# Antibody replacements at the Perlustrin interface

The target is Perlustrin, from Haliotis laevigata.

Target sequence: LSCASCENAACPAIGLPCKPSEYVYTPCGCCPQCPLELGQPCGSFTQRCQFDLWCLRRKGNKIEAYKYVPWHLDFKGVCARVDV

Starting antibody Fv, numbered sequentially along each chain: VH: EVQLVESGGGLVQPGGSLRLSCAASGFTVKLEFMNWVRQAPGKGLEWVGEIDMADLGGTTHYAESVKGRFTISRDDSKNSLYLQMNSLKTEDTAVYYCARVQFLLGVGIKITYTFDPWGQGTTVTVSS VL: DIVMTQTPLSLSVTPGQPASISCKSSQSLLDSYGNTDLNWVLQKPGQSPQRLIYEASKRASGVPDRFSGSGSGTDFTLKISRVEAEDVGVYYCMQSYHSPTFGQGTKLEIK

The predicted pose of the binder on its target:
């Protein structure tokens, strides 16, 4: 997957349900989006989960989770709560 | 406040069946890893099985002692977890607890887990 | 299955004195991420189990600092620096490396 330049990207009209201070981007994305909510699909090509959520999957008998999914992985998971 | 409440326990004869329920409040069951753990009278804790988050496939795993006889499921509309127990044996007599997995930050950026919360338990007696 | 062995199975302690509980696993609980997948759970009389220690040595929220966990690999210890009356109950070690298994439990009593 290669990224196009954002120099002339046209973003859809407004209407995002989150505050501008919360805006996030997909990898290669030129337009803002809201962070993913608890339970939503996440992965290498989505924007990140909300502040206190991690992108989590089961791999074999182990659980993997990333706050920021590494771009080089073909990772698909679900936003889940991880407490500190 | 997060809470789990088990119900459906009772007296049943060997070979019988019983379905336990676990109602959750303060969180959504399908978005969690959920477990059943039991405790025979005067004995220690024994893990029974687990069910994963729905969007990870809702996969179930069971202890060898109950595999093939017990089934874990959930009902998203009732925010409830279930344990269907078939072909019950006297050895299945126990208090049954449901518990939620709490994921926690481990070493560095890796995660680990514990169980929190636990329900109050429901008693199953398998006796002639 | 990973077998968890606790010693002693019963412990009677004078209030204010220390207590120590040992737990041994049949295989290493150090996972490929560097976590030690050992937990301690307390069941007070007439109550449901409650979390106490995770990752061998980390106290769960709300657990008093008189509780401490230590150990690595296969040998683990829970210590209570000064036992109080509210500490009575059964203490279980639990591994979360594979499907969970529990030790037999250690009953703590005040003498």
């Amino acid at each position: 997957l290669s990224c196009a330049s954002c120099e002339n990207a046209a973003c859809p009209a407004i209407g995002l349900p989150c505050k501008p201070s919360e805006y996030v981007y997909t990898p290669c994305g030129c337009c803002p989006q809201c962070p993913l909510e608890l339970g939503q699909p996440c992965g290498s090509f989505t924007q990140r989960c909300q502040f206190d959520l991690w992108c989590l999957r089961r791999k074999g008998n182990k659980i993997e989770a990333y706050k920021y999914v590494p771009w080089h992985l073909d990772f698909k998971g679900v936003c889940a709560r991880v407490d500190v | 406040e997060v809470q789990l409440v088990e119900s459906g326990g009772g007296l049943v004869q060997p070979g019988g069946s019983l379905r336990l329920s676990c109602a959750a409040s303060g969180f959504t069951v399908k978005l969690e890893f959920m477990n059943w753990v039991r405790q025979a009278p005067g004995k220690g804790l024994e893990w029974v099985g687990e069910i994963d988050m729905a969007d990870l496939g809702g996969t179930t795993h069971y202890a060898e002692s109950v595999k093939g006889r017990f089934t874990i499921s959930r009902d998203d509309s009732k925010n409830s977890l279930y344990l269907q127990m078939n072909s019950l044996k006297t050895e299945d007599t126990a208090v049954y607890y449901c518990a939620r997995v709490q994921f926690l930050l481990g070493v560095g950026i890796k995660i680990t887990y514990t169980f929190d919360p636990w329900g109050q338990g429901t008693t199953v007696t398998v006796s002639s | 299955d990973i077998v968890m062995t606790q010693t002693p199975l019963s412990l009677s302690v004078t209030p204010g004195q220390p207590a120590s509980i040992s737990c041994k696993s049949s295989q290493s609980l150090l996972d490929s991420y560097g976590n030690t997948d050992l937990n301690w759970v307390l069941q007070k009389p007439g109550q449901s189990p409650q979390r106490l220690i995770y990752e061998a040595s980390k106290r769960a929220s709300g657990v008093p600092d008189r509780f401490s966990g230590s150990g690595s690999g296969t040998d683990f210890t829970l210590k209570i620096s000064r036992v109080e009356a509210e500490d009575v109950g059964v203490y279980y070690c639990m591994q979360s490396y594979h499907s969970p298994t529990f030790g037999q439990g250690t009953k703590l009593e005040i003498k």

Every structure and effect described here is computed rather than measured, with outcomes resting on a prediction model's assessment of the interface.

## Trial 1. Heavy-chain Asp55Gly and light-chain Asp37Phe

Heavy-chain Asp55, in CDR-H2, rests against target Val78, while light-chain Asp37, in CDR-L1, has no lasting target contact. With both replaced, the design is predicted to bind far more tightly and becomes the running best.

Gly55 only grazes target Val78, and Phe37 only grazes target Lys62, but light-chain Tyr97 and His98 settle against target Lys62 and Asn61. Removing a charge beside a nonpolar valine may help, though neither replacement can be credited alone.

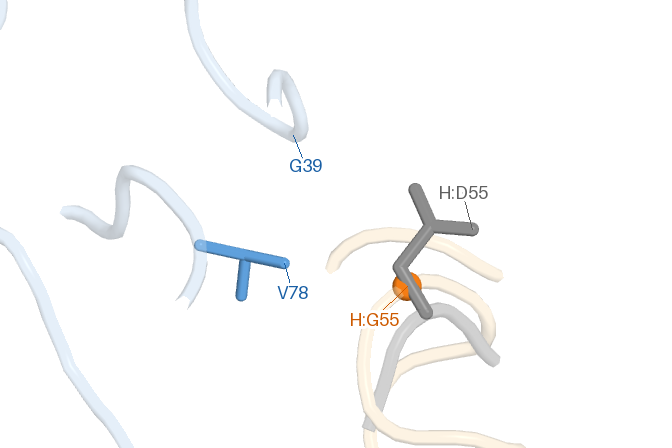
Heavy-chain Asp55Gly near target Gly39 and Val78, with the old side chain gray, the new residue orange and the target's residues blue. Each close-up shows one of several predicted models, with close polar atoms joined by dashes; some don't hold up in repeat predictions, and the text doesn't count them.

## Trial 2. Heavy-chain Ile109Asn

Ile109, in CDR-H3, lies against target Tyr66. The asparagine variant is predicted to bind more tightly and is carried forward.

Asn109 keeps that contact and hydrogen-bonds to the backbone of target Ala65 through both its backbone and its side chain. An amide probably suits this strand because it can pair with exposed backbone groups, which a hydrocarbon side chain cannot do.

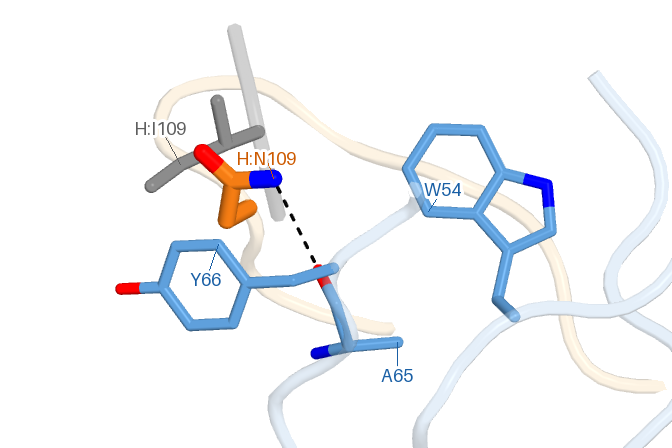
Heavy-chain Ile109Asn with target Trp54, Ala65 and Tyr66.

## Trial 3. Heavy-chain Met53Tyr and Lys110Trp

Met53, in CDR-H2, covers target Val78 and Ala80, and Lys110, in CDR-H3, forms a salt bridge with target Glu64. This double variant is predicted to bind far more weakly, so neither replacement stays.

Tyr53 keeps methionine's partners and hydrogen-bonds to the backbone of target Cys79. Trp110 trades the salt bridge for contact with target Lys59 and Lys62 through Glu64. Added bulk or the lost charge pair could be responsible, but the two replacements cannot be separated.

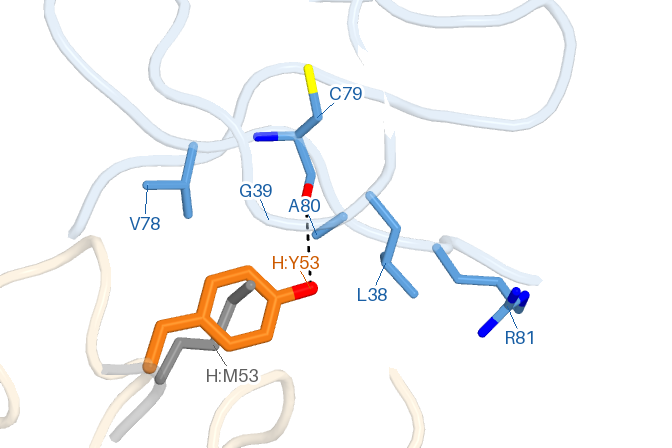
Heavy-chain Met53Tyr near target Val78, Cys79 and Ala80.

## Trial 4. Heavy-chain Ile111Val

Ile111, in CDR-H3, sits among target Ile63, Glu64, Ala65 and Val82, with a backbone hydrogen bond to Ile63. Predicted binding is about the same with valine, and the running best stands.

Val111 keeps that bond and still touches Ile63 and Val82, while heavy-chain Leu105 also reaches Val82. A slightly smaller branched side chain seems adequate.

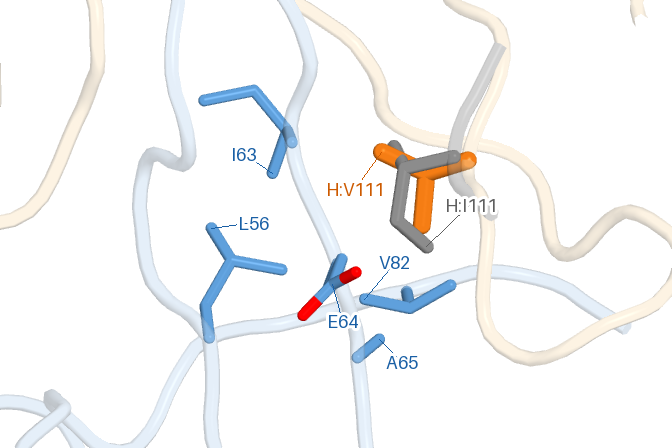
Heavy-chain Ile111Val among target Ile63, Glu64, Ala65 and Val82.

## Trial 5. Light-chain His98Gly

His98, in CDR-L3, only brushes target Asn61 in the running best. The glycine variant is predicted to bind about as tightly and is not kept.

Gly98 remains in marginal contact with Asn61, and the backbone of light-chain Tyr97 gains a hydrogen bond to that residue. The histidine ring appears to contribute little.

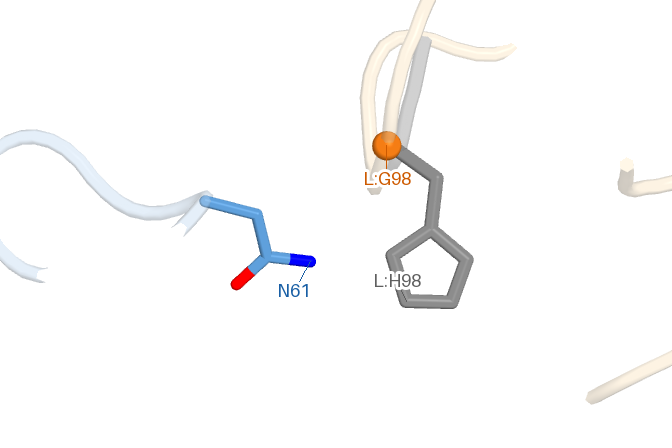
Light-chain His98Gly beside target Asn61.

## Trial 6. Heavy-chain Ile111Val and light-chain His98Gly

These replacements shorten Ile111, which touches target Ile63 through Ala65 and Val82, and remove the His98 ring near target Asn61. Together they leave predicted binding essentially unchanged, and neither is adopted.

Val111 holds the strand but gives up Val82, which heavy-chain Leu105 picks up. Gly98 skims target Lys62. Small adjustments by neighbours may absorb the lost volume.

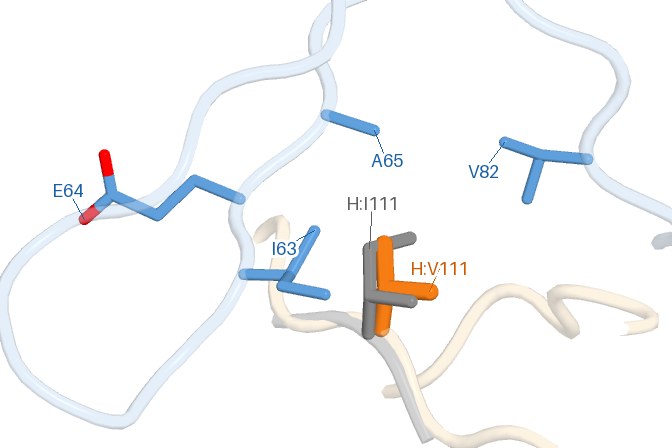
Heavy-chain Ile111Val with target Ile63, Glu64, Ala65 and Val82.

## Trial 7. Heavy-chain Leu105Met

Leu105, in CDR-H3, contacts target Trp54 and Val84 and shares a backbone hydrogen bond with target Asp83. With methionine, the design is expected to bind about equally well, so leucine stays.

Met105 preserves all these interactions, as might be expected of a similarly sized nonpolar residue. Heavy-chain Asn109 loses its bonds to target Ala65 but gains contact with Trp54, suggesting that their loss can sometimes be offset.

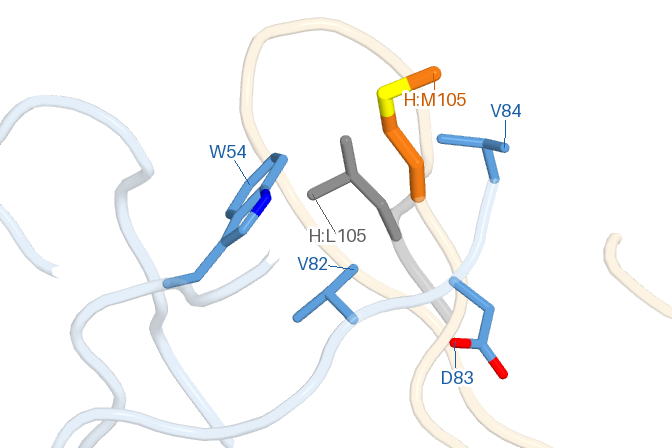
Heavy-chain Leu105Met near target Trp54, Asp83 and Val84.

## Trial 8. Heavy-chain Asn109Val

Asn109 hydrogen-bonds to target Ala65 and leans on target Tyr66. The valine variant is predicted to bind more weakly and is set aside.

Val109 makes only glancing contact with target Trp54 and Ala65. Next door, heavy-chain Lys110 loses its salt bridge and Ile111 its backbone bond. Valine lacks an amide and branches close to the backbone, which may disturb the loop's alignment with the target strand.

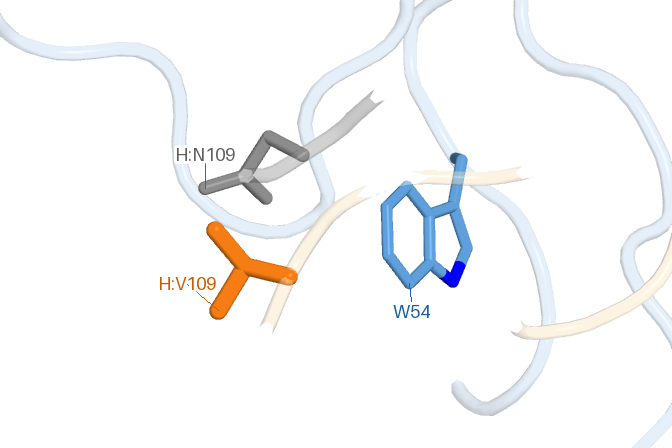
Heavy-chain Asn109Val near target Trp54, with the old binder laid onto the new pose.

## Trial 9. Heavy-chain Asp52Gln

Asp52, in CDR-H2, forms a salt bridge with target Arg58. With glutamine here, the antibody is predicted to bind more weakly, and aspartate remains.

Gln52 scarcely contacts the arginine. It is both neutral and longer than aspartate, so either lost attraction or a poorer fit could explain the result.

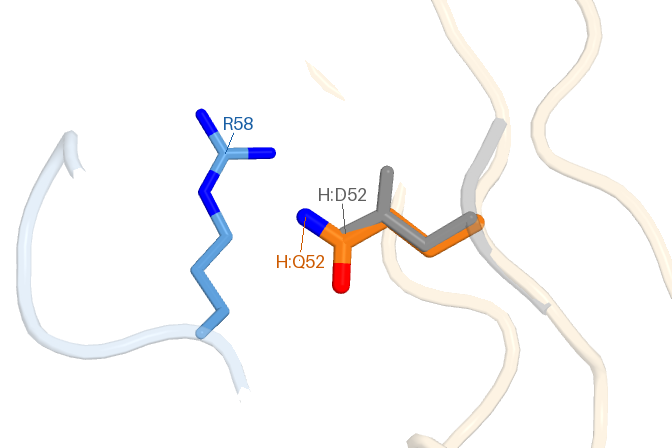
Heavy-chain Asp52Gln beside target Arg58.

## Trial 10. Heavy-chain Asp52Asn and light-chain Tyr97Phe

Heavy-chain Asp52 pairs with target Arg58, while light-chain Tyr97, in CDR-L3, lightly touches target Lys62. Replacing both makes little difference to predicted binding, and the running best is retained.

Asn52 has no consistent target contact, and Phe97 just reaches target Asn61. Since the salt bridge disappears here too, glutamine's extra length may have been its problem, although compensation by Phe97 cannot be excluded.

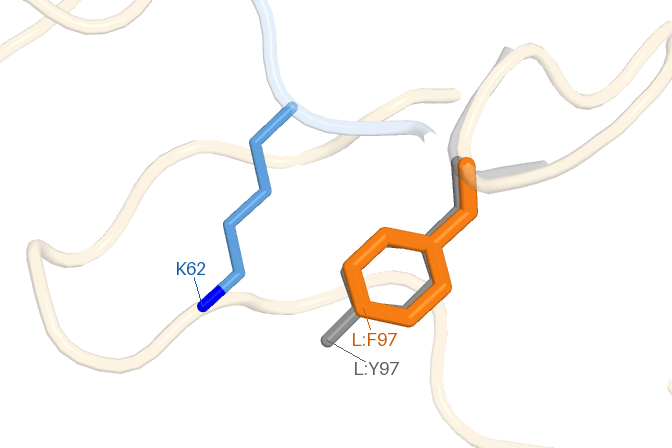
Light-chain Tyr97Phe beside target Lys62.

## Trial 11. Heavy-chain Leu56Met

Heavy-chain Leu56, in CDR-H2, presses against target Val78. The methionine variant is predicted to bind far more weakly and is dropped.

The model finds no reliable arrangement for this complex, so there are no new contacts to explain the loss. Leucine's branched shape may matter, but that is conjecture.

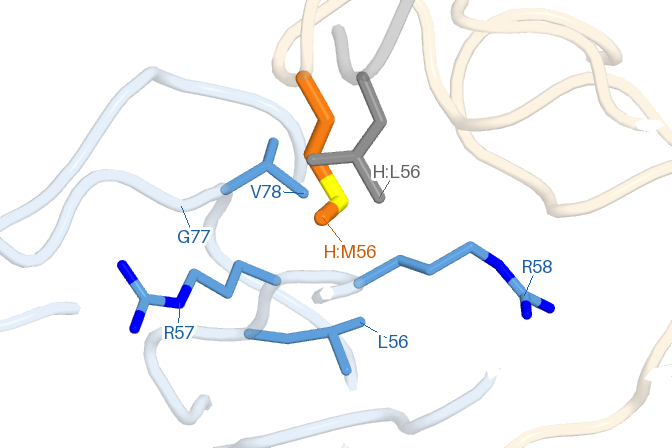
Heavy-chain Leu56Met near target Arg57, Arg58, Gly77 and Val78.

## Trial 12. Heavy-chain Asn109Lys

Lysine replaces the asparagine that bonds to target Ala65 and touches target Tyr66. The resulting design is predicted to bind far more weakly, so Asn109 stays.

Its placement on the target is too uncertain to assign contacts. A long, charged side chain is plausibly a poor substitute for a short amide working close to the target backbone.

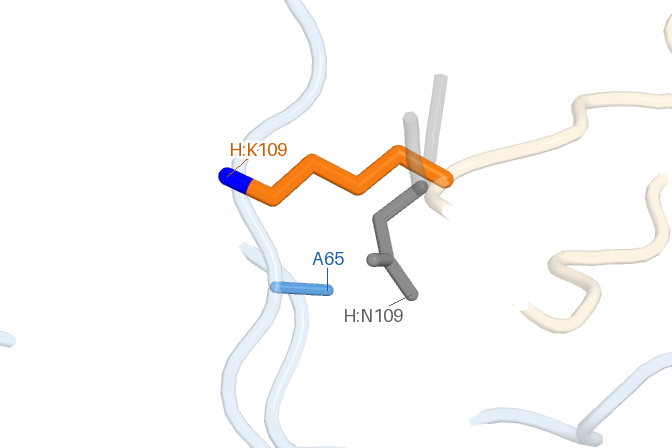
Heavy-chain Asn109Lys near target Ala65, with the old binder superimposed on the new pose.

## Trial 13. Heavy-chain Ile111Tyr

Ile111 fits between target Val82 and the strand from Ile63 to Ala65. Given tyrosine instead, the design is predicted to bind more weakly and is not kept.

Tyr111 reaches target Trp54 and hydrogen-bonds to the backbone of Ile63 and Ala65. However, its Val82 contact disappears, as do the backbone-to-backbone bonds of heavy-chain positions 109 and 111. The large ring probably displaces the loop.

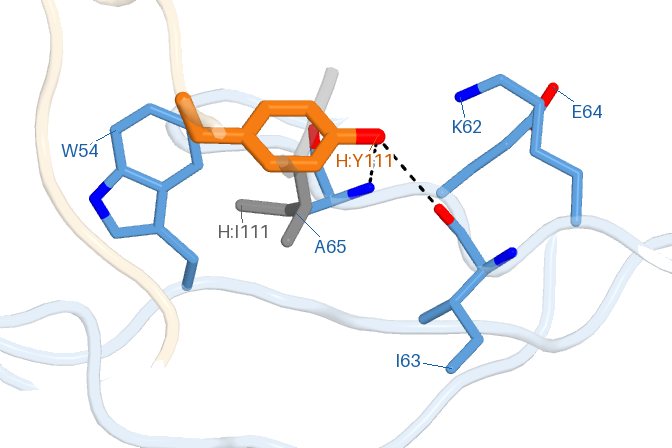
Heavy-chain Ile111Tyr near target Trp54, Ile63 and Ala65, with the old binder overlaid on the new pose.

## Trial 14. Heavy-chain Gln102Glu

Gln102, in CDR-H3, touches and hydrogen-bonds to target Asp83. Predicted binding holds roughly steady with glutamate, and the running best keeps glutamine.

Glu102 puts a negative charge near the negative Asp83, and heavy-chain Asp52 loses its salt bridge, while heavy-chain Leu104 gains contact with Asp83. These contacts do not readily explain the tolerance.

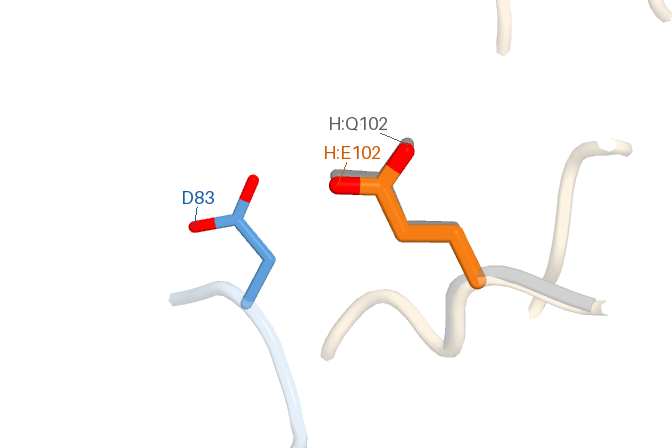
Heavy-chain Gln102Glu beside target Asp83.

## Trial 15. Heavy-chain Leu31Tyr

Leu31, in CDR-H1, meets target Leu38. With tyrosine, the antibody is predicted to bind more tightly and becomes the running best.

Tyr31 covers both Leu38 and target Gly39. Glycine leaves its backbone accessible, so a broad ring may find extra surface there. The gain comes despite a lost salt bridge between heavy-chain Glu32 and target Arg81.

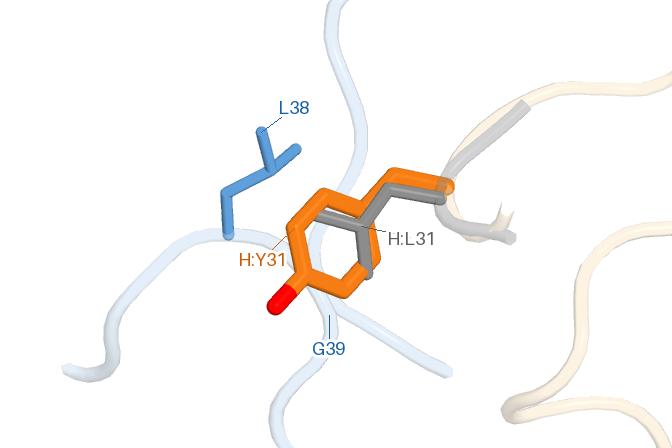
Heavy-chain Leu31Tyr with target Leu38 and Gly39.

## Trial 16. Heavy-chain Ile111His

Ile111 still contacts target Ile63 through Ala65 and Val82, with its backbone bonded to Ile63. The histidine variant is predicted to bind far more weakly and is discarded.

His111 touches target Trp54, Ala65 and Val82 but lets go of Ile63, and heavy-chain Asn109 loses its backbone bond to Ala65. As with tyrosine, a ring seems to disrupt strand pairing, and histidine's polarity may add a burial cost.

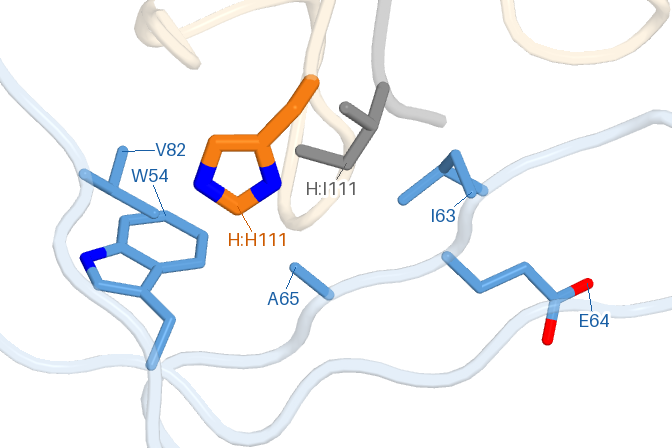
Heavy-chain Ile111His among target Trp54, Ile63, Ala65 and Val82.

## Trial 17. Heavy-chain Asn109Ile

Asn109, bonded to target Ala65 and touching target Tyr66, reverts to the starting residue. This design is predicted to bind more weakly, so asparagine is retained.

Ile109 contacts target Glu64 and Tyr66 and keeps the backbone bond to Ala65, but cannot supply the side-chain bond. Heavy-chain Ile111 also loses its bond to target Ile63, again suggesting that the amide helps align the loop.

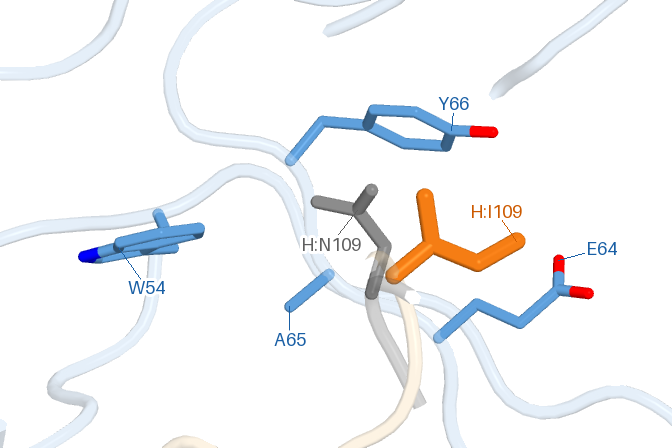
Heavy-chain Asn109Ile near target Glu64, Ala65 and Tyr66.

## Trial 18. Heavy-chain Leu105Lys

Leu105 lies against target Trp54 and Val84, its backbone bonded to target Asp83. Lysine gives a design that is predicted to bind more weakly and is not carried forward.

Lys105 keeps those contacts, but heavy-chain Asn109 loses its bonds to target Ala65. Methionine at 105 broke the same bonds without penalty, so the likelier cost is placing a charge against nonpolar surface.

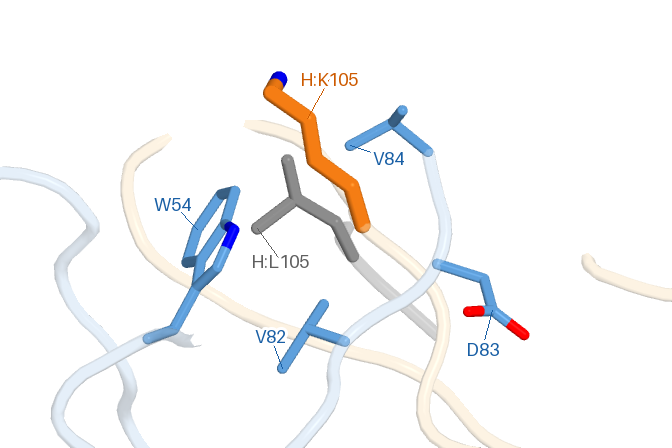
Heavy-chain Leu105Lys near target Trp54, Asp83 and Val84.

## Trial 19. Light-chain His98Gly

In the present running best, His98 rests against target Asn61. The glycine variant is predicted to bind about as tightly, and histidine stays.

Gly98 makes only faint contact with Asn61, while heavy-chain Glu32 regains its salt bridge with target Arg81. The ring again seems dispensable.

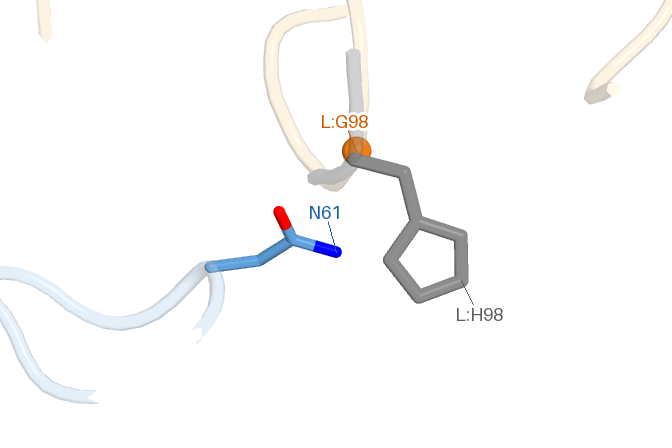
Light-chain His98Gly next to target Asn61.

## The overall best design

The best design comes from trial 15 and is predicted to bind far more tightly than the start, with a confidently modelled interface. It carries heavy-chain Leu31Tyr, Asp55Gly and Ile109Asn, plus light-chain Asp37Phe.

Final sequence: VH: EVQLVESGGGLVQPGGSLRLSCAASGFTVKYEFMNWVRQAPGKGLEWVGEIDMAGLGGTTHYAESVKGRFTISRDDSKNSLYLQMNSLKTEDTAVYYCARVQFLLGVGNKITYTFDPWGQGTTVTVSS VL: DIVMTQTPLSLSVTPGQPASISCKSSQSLLDSYGNTFLNWVLQKPGQSPQRLIYEASKRASGVPDRFSGSGSGTDFTLKISRVEAEDVGVYYCMQSYHSPTFGQGTKLEIK

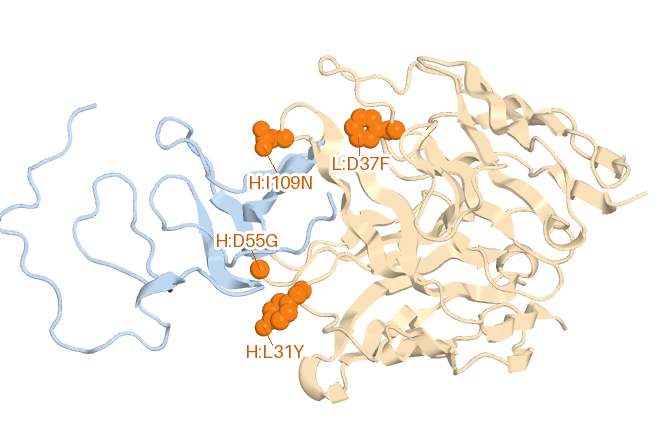
The final complex, with the target pale blue, the binder pale orange and side chains that differ from the start as orange spheres.

## What Perlustrin wants from a binder

The predictions favor a heavy-chain CDR-H3 that pairs its backbone with target Ile63, Ala65 and Asp83. They prefer asparagine at 109, a compact branched residue such as isoleucine or valine at 111, and nonpolar leucine or methionine at 105. In the same loop, Phe103 covers target Leu56, Ile63 and Val82, and Lys110 pairs with target Glu64, though neither is tested alone.

Elsewhere in the heavy chain, they favor tyrosine at 31 over target Leu38 and Gly39, and leucine at 56 against target Val78, with Met53 alongside. Heavy-chain Glu50, also untested, supplies the final salt bridge to target Arg58. Heavy-chain Gly55 and light-chain Phe37 are favored as a pair, while light-chain position 98 appears to need no side chain.

The heavy-chain choices predicted to weaken binding are rings at 111, lysine at 105 or 109, valine or isoleucine at 109, glutamine at 52, methionine at 56, and Tyr53 combined with Trp110.